A lone tyrosine, the only aromatic residue in a largely helical patch, marked our site on the ribosome-associated translation inhibitor RaiA from Kribbella.

Here was the target: MNTPVQLTVRGQVPEPDAKYAAGKVTQALNRLSTRVQHVHVVVSLGTNPANERPAAVEVEVVLDGSPLHVHATAATPAEAVDEAADRLRRQLSDVHDRSRSQRRIGAPRITVPVESEEDGDD

And here was the starting design, an 86-residue minibinder: SIKELIDEYAKLAIERFRKELREFAEAKDEPEEQDRKFEEMLEKKKKKLGKEVGLSRKELRREFLRAAERHMYALIYEIEEEQAQQ

The two are predicted to dock like this:
Amino acid sequence: MNTPVQLTVRGQVPEPDAKYAAGKVTQALNRLSTRVQHVHVVVSLGTNPANERPAAVEVEVVLDGSPLHVHATAATPAEAVDEAADRLRRQLSDVHDRSRSQRRIGAPRITVPVESEEDGDD
Amino acid sequence: SIKELIDEYAKLAIERFRKELREFAEAKDEPEEQDRKFEEMLEKKKKKLGKEVGLSRKELRREFLRAAERHMYALIYEIEEEQAQQ
Repeated sequence: MNTPVQLTVRGQVPEPDAKYAAGKVTQALNRLSTRVQHVHVVVSLGTNPANERPAAVEVEVVLDGSPLHVHATAATPAEAVDEAADRLRRQLSDVHDRSRSQRRIGAPRITVPVESEEDGDD
Repeated sequence: SIKELIDEYAKLAIERFRKELREFAEAKDEPEEQDRKFEEMLEKKKKKLGKEVGLSRKELRREFLRAAERHMYALIYEIEEEQAQQ
């Protein structure tokens, strides 16, 4: 992807989990890479023991000049990344549908819907 | 803890594939083909590592493979970031 992912880490997030967040977001945006102007991923981990969901991931993407934002929390950073990536993919699917109907006048509709179910089991 | 040991072993296992991942990242495939190739490579590596790891407990083997997947995503990001700074 030509647009670098800006990664911000808050709290004692293990470096592999922060890189996982950036890698997962990068792969989710790969098919739209030429339309992405900015990507910012914030991974945070709180220290409050009463908080059952201390990890958070925020993703801000500027796509075709318009911002999108997703947010997820979880017990661990890796789980928060997975949820944020799922939410991002759902929002990207909605954007893709709009672009397809507006952009592809000369191309037939894709015979496989881009709004397919979330990726299978996991 | 057991989870920390599994994570570290998964990290070391994925590091073995750094050269192959670098070659993948340097290829100039179209985005859809690149996505397909990454998914194929990920599943192939997980299958190979699942056989090699020697964890008889199914639960621990699943944990190891999930950690390996996370480390593969982390490693490809690191490689692509390095390439972008050249």

Nothing was measured in a lab; every structure and every effect came from computation. The binder faced the target with its second and third helices, and each mutant was built on, and compared with, the best design so far, the incumbent.

## Mutant 1: F38L, Y77E

Our model estimated that F38L with Y77E greatly diminished binding. The binder's Y77, on helix 3, had rested on target K19, A22 and G23, while F38, on helix 2, grazed target Q27. The mutant could not be placed reliably. Glutamate probably made a poor cover for alanine and glycine, though the substitutions were not separated.

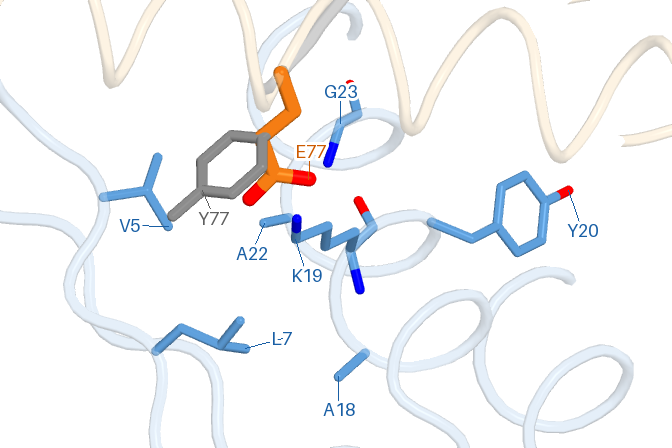
Y77E overlaid on the earlier pose near target K19, A22 and G23, with the old side chain gray, the new orange and target residues blue. Throughout, dashed lines are the polar contacts of just the one model drawn; some don't hold up in repeat predictions, and the text doesn't count them.

## Mutant 2: P31Y, R70L

Assessed against the target, the P31Y and R70L mutant was predicted to bind far less strongly than the incumbent. On helix 2, P31 had touched target N30 and hydrogen-bonded to it through the backbone; tyrosine made no lasting contact. On helix 3, leucine kept R70's contact with target Y20 but lost A78. Either loss could have mattered.

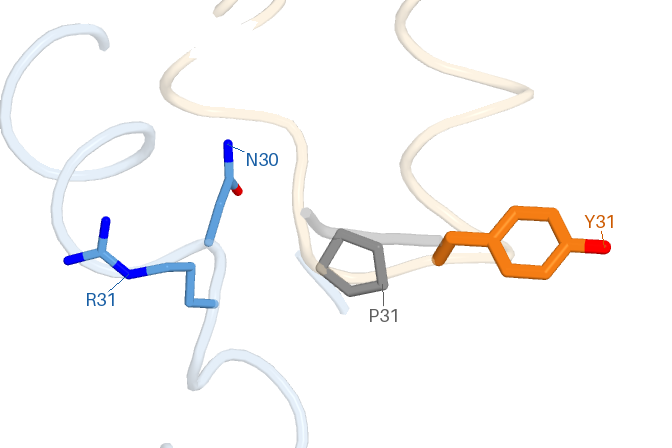
P31Y beside target N30 and R31.

## Mutant 3: E69L, R70K, Y73E, E78A

For E69L, R70K, Y73E and E78A together, the computed verdict on binding was strongly unfavorable. Along helix 3, E69 had brushed target K24, R70 had met target Y20 and A78, Y73 had lain across target Y20, K24 and Q27, and E78 had formed a salt bridge with target K19. No credible complex remained, perhaps because a ring and a charge pair vanished together.

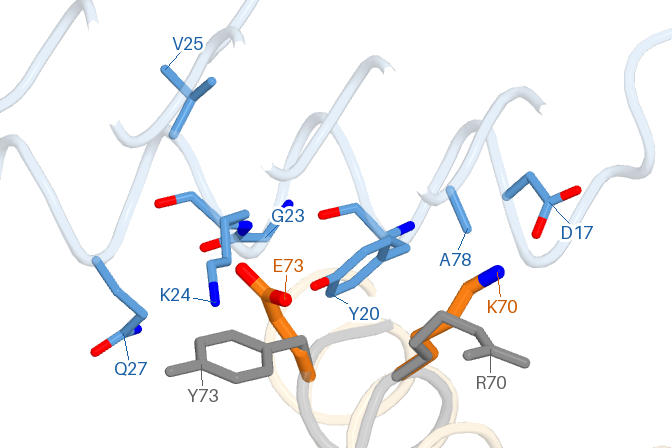
Y73E and R70K overlaid on the earlier pose near target Y20, K24 and Q27.

## Mutant 4: E32H, D35E, Y73T, A74E

The predicted effect of E32H, D35E, Y73T and A74E on binding was sharply negative. The binder's E32 had paired with target R31, D35 had hydrogen-bonded to target N30, and A74 had nestled against target K19. With these replaced and the Y73 ring gone too, the docking became uncertain, and no single culprit could be named.

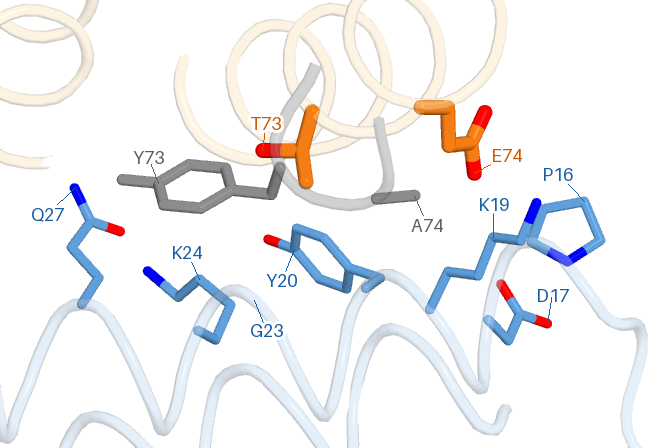
Y73T and A74E near target K19, Y20 and K24.

## Mutant 5: E32R

E32R made the binder bind better in the model. Glutamate had leaned on target R31 and formed a salt bridge with it; arginine instead put positive charge beside positive charge. That would normally repel, so the contacts did not explain the gain. This became the incumbent.

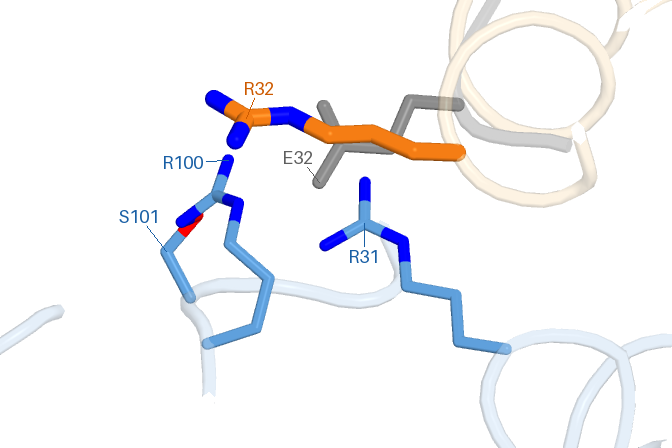
E32R near target R31, R100 and S101.

## Mutant 6: I76Y

Our model estimated that I76Y severely weakened binding. Isoleucine, on helix 3, had only skimmed target Q27, yet with tyrosine no dependable arrangement emerged. Possibly the longer, more polar side chain fitted badly at this edge.

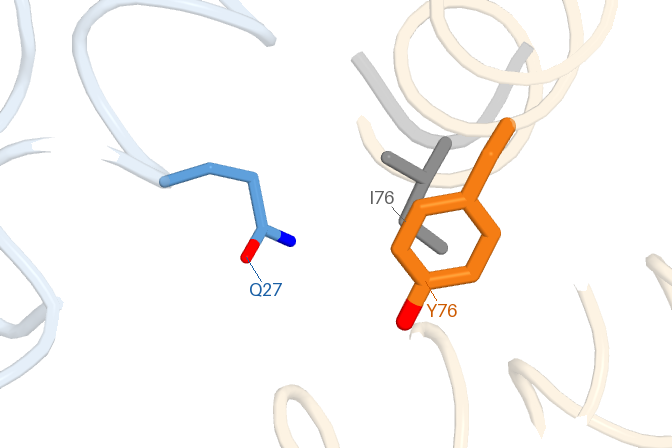
I76Y beside target Q27.

## Mutant 7: P31K

The P31K mutant was expected to bind much less strongly than the incumbent. Lysine gave up proline's hold on target N30, the binder shifted, its Q34 lost a hydrogen bond to that asparagine, and its R32 left target R31. Proline's rigid ring may have helped seat this end of helix 2.

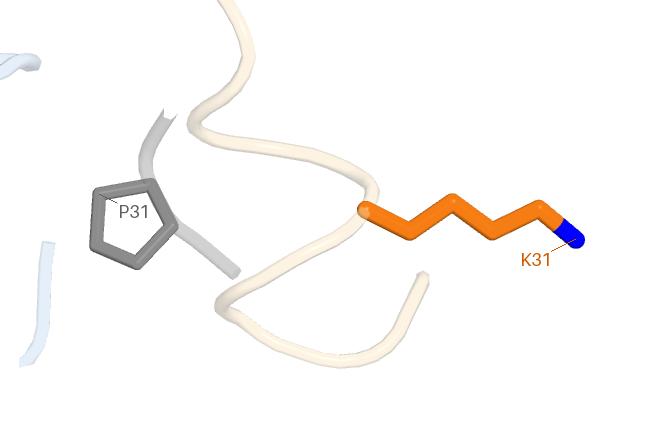
P31K, with the old binder laid onto the new pose.

## Mutant 8: E81Q, Q83L

For E81Q with Q83L, the computed verdict was favorable. Neither helix 3 position held a lasting target contact, before or after. Elsewhere, P31 now met target R31 and Y77 reached target L7, while the binder's P31, Q34 and D35 lost their hydrogen bonds to target N30. The benefit was presumably indirect, and both substitutions were carried forward.

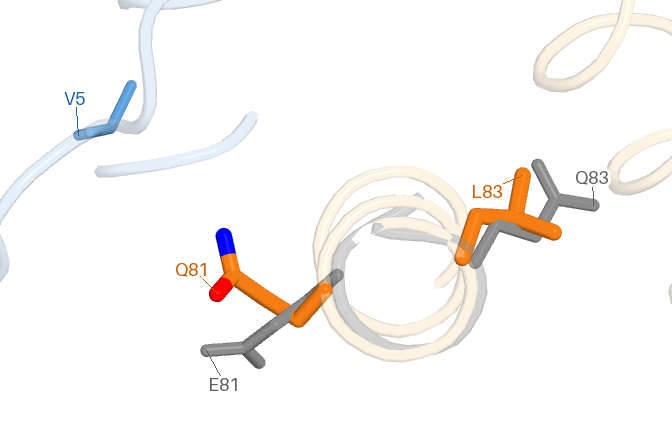
E81Q and Q83L with target V5.

## Mutant 9: I76Y

On this new incumbent, the modelled effect of I76Y was strongly negative. Where isoleucine had skimmed target Q27, tyrosine pressed on T26 and Q27 and hydrogen-bonded to N30. Other contacts rearranged, with the binder's D35 leaving target N30 and pairing with target R89. The added contacts gave no clear account of the loss.

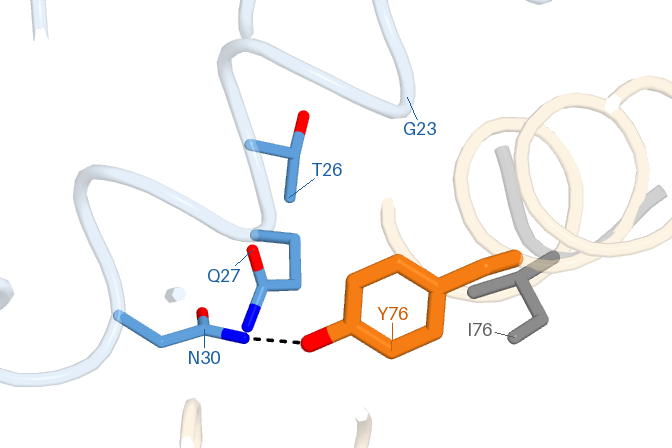
I76Y among target T26, Q27 and N30.

## Mutant 10: F24T, D35W, Y73E, I76Y

F24T, D35W, Y73E and I76Y made predicted binding far worse. F24, on helix 1, had grazed target Q27, as had I76; D35 had sat against target N30 and R31, and Y73 had covered target Y20, G23, K24 and Q27. The mutant found no convincing fit, plausibly because it removed a central ring while adding bulk elsewhere.

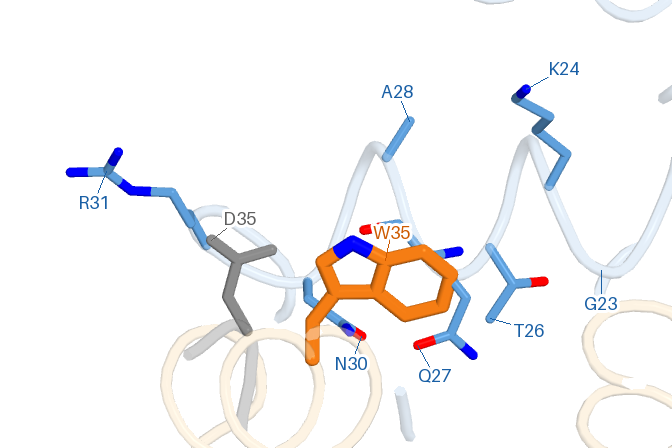
D35W overlaid on the earlier pose near target Q27, N30 and R31.

## Mutant 11: P31A, D35E, Y73F, A74S

Our model estimated that P31A, D35E, Y73F and A74S greatly reduced binding. Each substitution was chemically modest, but all fell on contact residues, which together had spanned the target from K19 to R31. No trustworthy placement survived, so small disturbances may have added up.

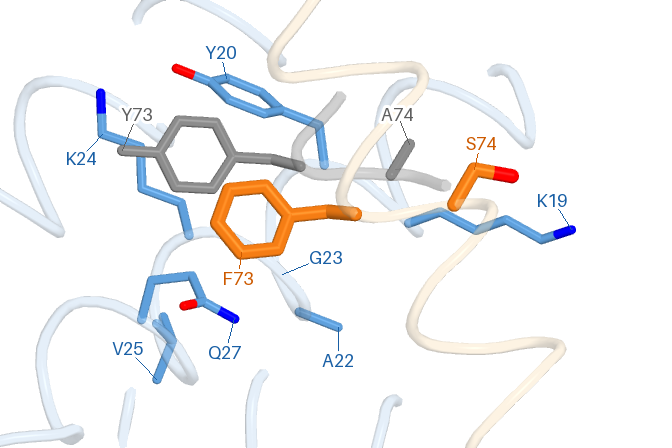
Y73F and A74S overlaid on the earlier pose near target K19, Y20 and K24.

## Mutant 12: Y73G

The Y73G mutant was computed to bind far more weakly than the incumbent. Here position 73 was tested alone. Glycine removed the ring covering target Y20, G23, K24 and Q27, and the binder's position became uncertain. Lost packing was the likely reason, though glycine also tends to loosen helices.

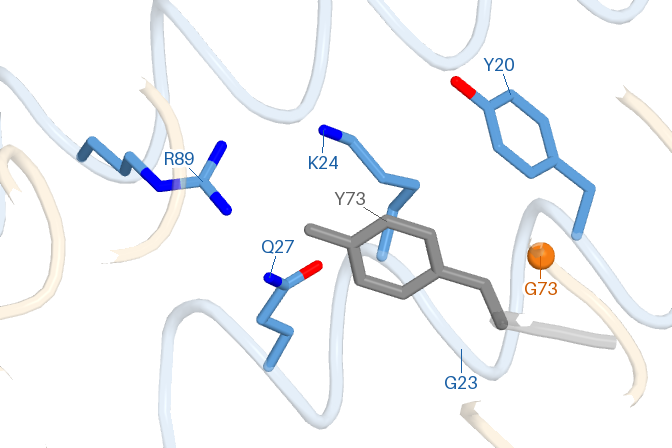
Y73G opposite target Y20, G23, K24 and Q27.

## Mutant 13: Q34R, M41L, M72F, E80M

For Q34R, M41L, M72F and E80M, the predicted verdict was favorable. Glancing contacts became firmer, with R34 against target N30 and M80 against target T26, whose methyl group may have suited methionine. L41 and F72, like their predecessors, made no lasting target contact, and R32 drew near another positive charge, target R100. All four substitutions joined the incumbent, with none singled out for credit.

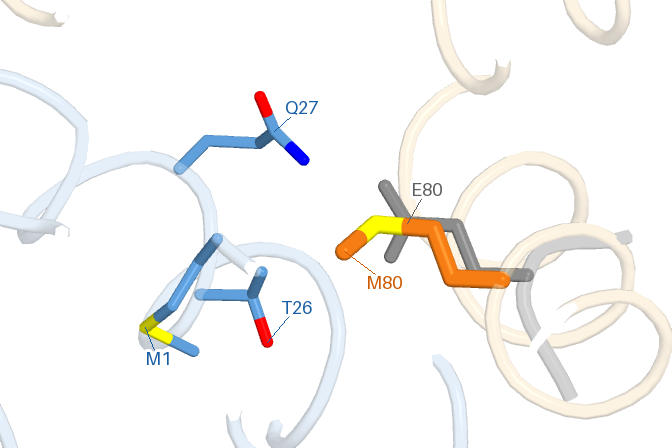
E80M near target M1, T26 and Q27.

## Mutant 14: K3E, P31R, R34Y, Y73F

The expected effect of K3E, P31R, R34Y and Y73F was heavily negative. Position 3, on helix 1, stayed out of the interface. Proline had rested on target R31 and T34, whereas arginine merely brushed N30. The binder's Y34 kept target N30 and added packing and a hydrogen bond with Q27, but F73 lost target G23 and M80 lost target T26. Those losses may have outweighed the gains.

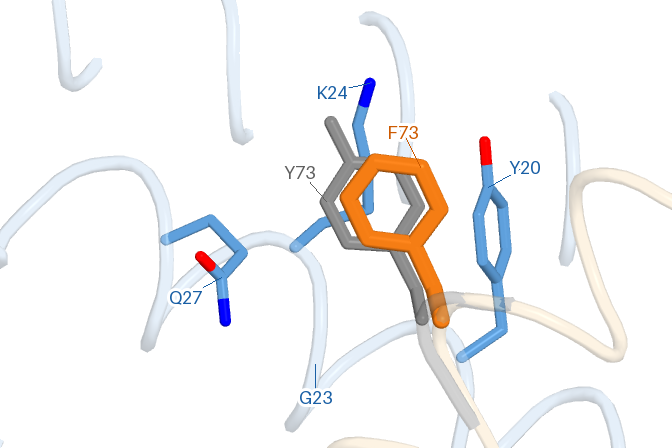
Y73F opposite target Y20, G23, K24 and Q27.

## Mutant 15: D35Q

In the model, D35Q made the binder bind about as well as before. Glutamine kept aspartate's contacts with target N30 and R31 and added a hydrogen bond to N30, suggesting that the negative charge was dispensable. The incumbent stayed.

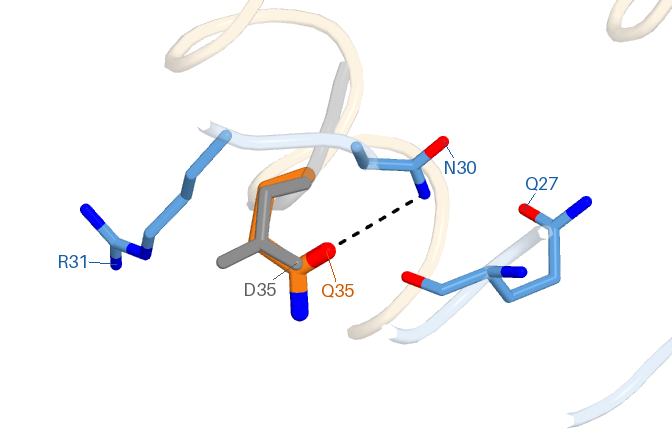
D35Q beside target Q27, N30 and R31.

## Mutant 16: Y77L

Our model estimated that Y77L sharply diminished binding. Tyrosine had spanned target L7, K19 and A22; leucine reached only A22 and G23. The binder moved, and its P31 left target T34. Being hydrophobic was apparently not enough without the ring's reach.

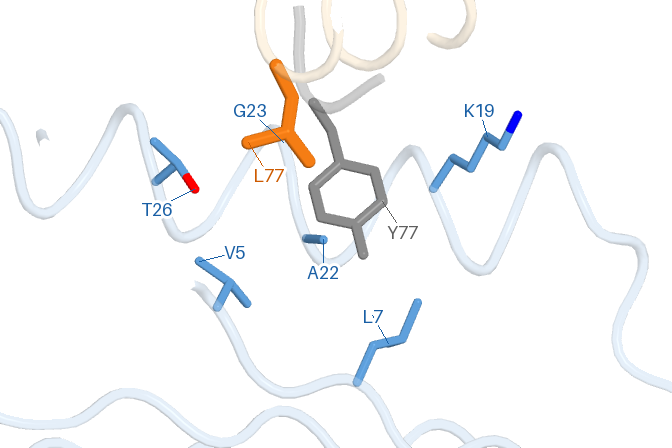
Y77L near target L7, K19, A22 and G23.

## What the predictions favored

The best design was mutant 13, predicted to bind far better than the start, with a confidently modelled interface. It carried E32R, Q34R, M41L, M72F, E80M, E81Q and Q83L.

Its sequence was: SIKELIDEYAKLAIERFRKELREFAEAKDEPRERDRKFEELLEKKKKKLGKEVGLSRKELRREFLRAAERHFYALIYEIMQELAQQ

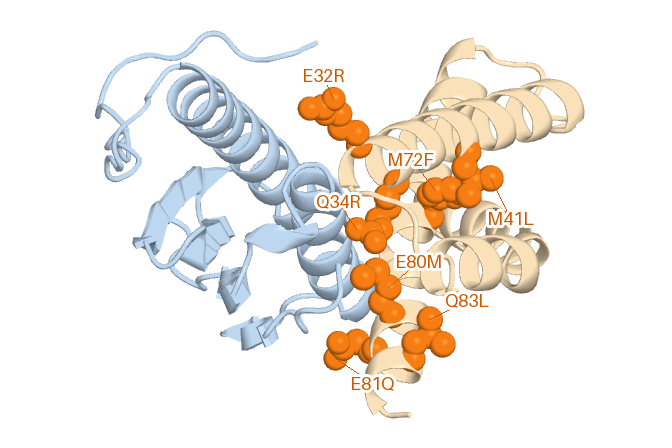
The final complex, with the target pale blue, the binder pale orange and side chains that differ from the start as orange spheres.

So what did this target want? Above all, the predictions favored tyrosines at binder positions 73 and 77, the first over target Y20, G23, K24 and Q27, the second over L7, K19 and A22. Around them, a small A74 and an acidic E78 met target K19, R70 met target Y20, and a nonpolar M80 met target T26, though none of these was tested alone.

On helix 2, the predictions favored proline at 31 and, despite nearby positive charges, arginine over glutamate at 32. Aspartate or glutamine served at 35, alongside R34 on target N30, F38 on target Q27 and E39 paired with target R89. They argued against shrinking either tyrosine, replacing the proline, or putting tyrosine at 76, even when it added contacts.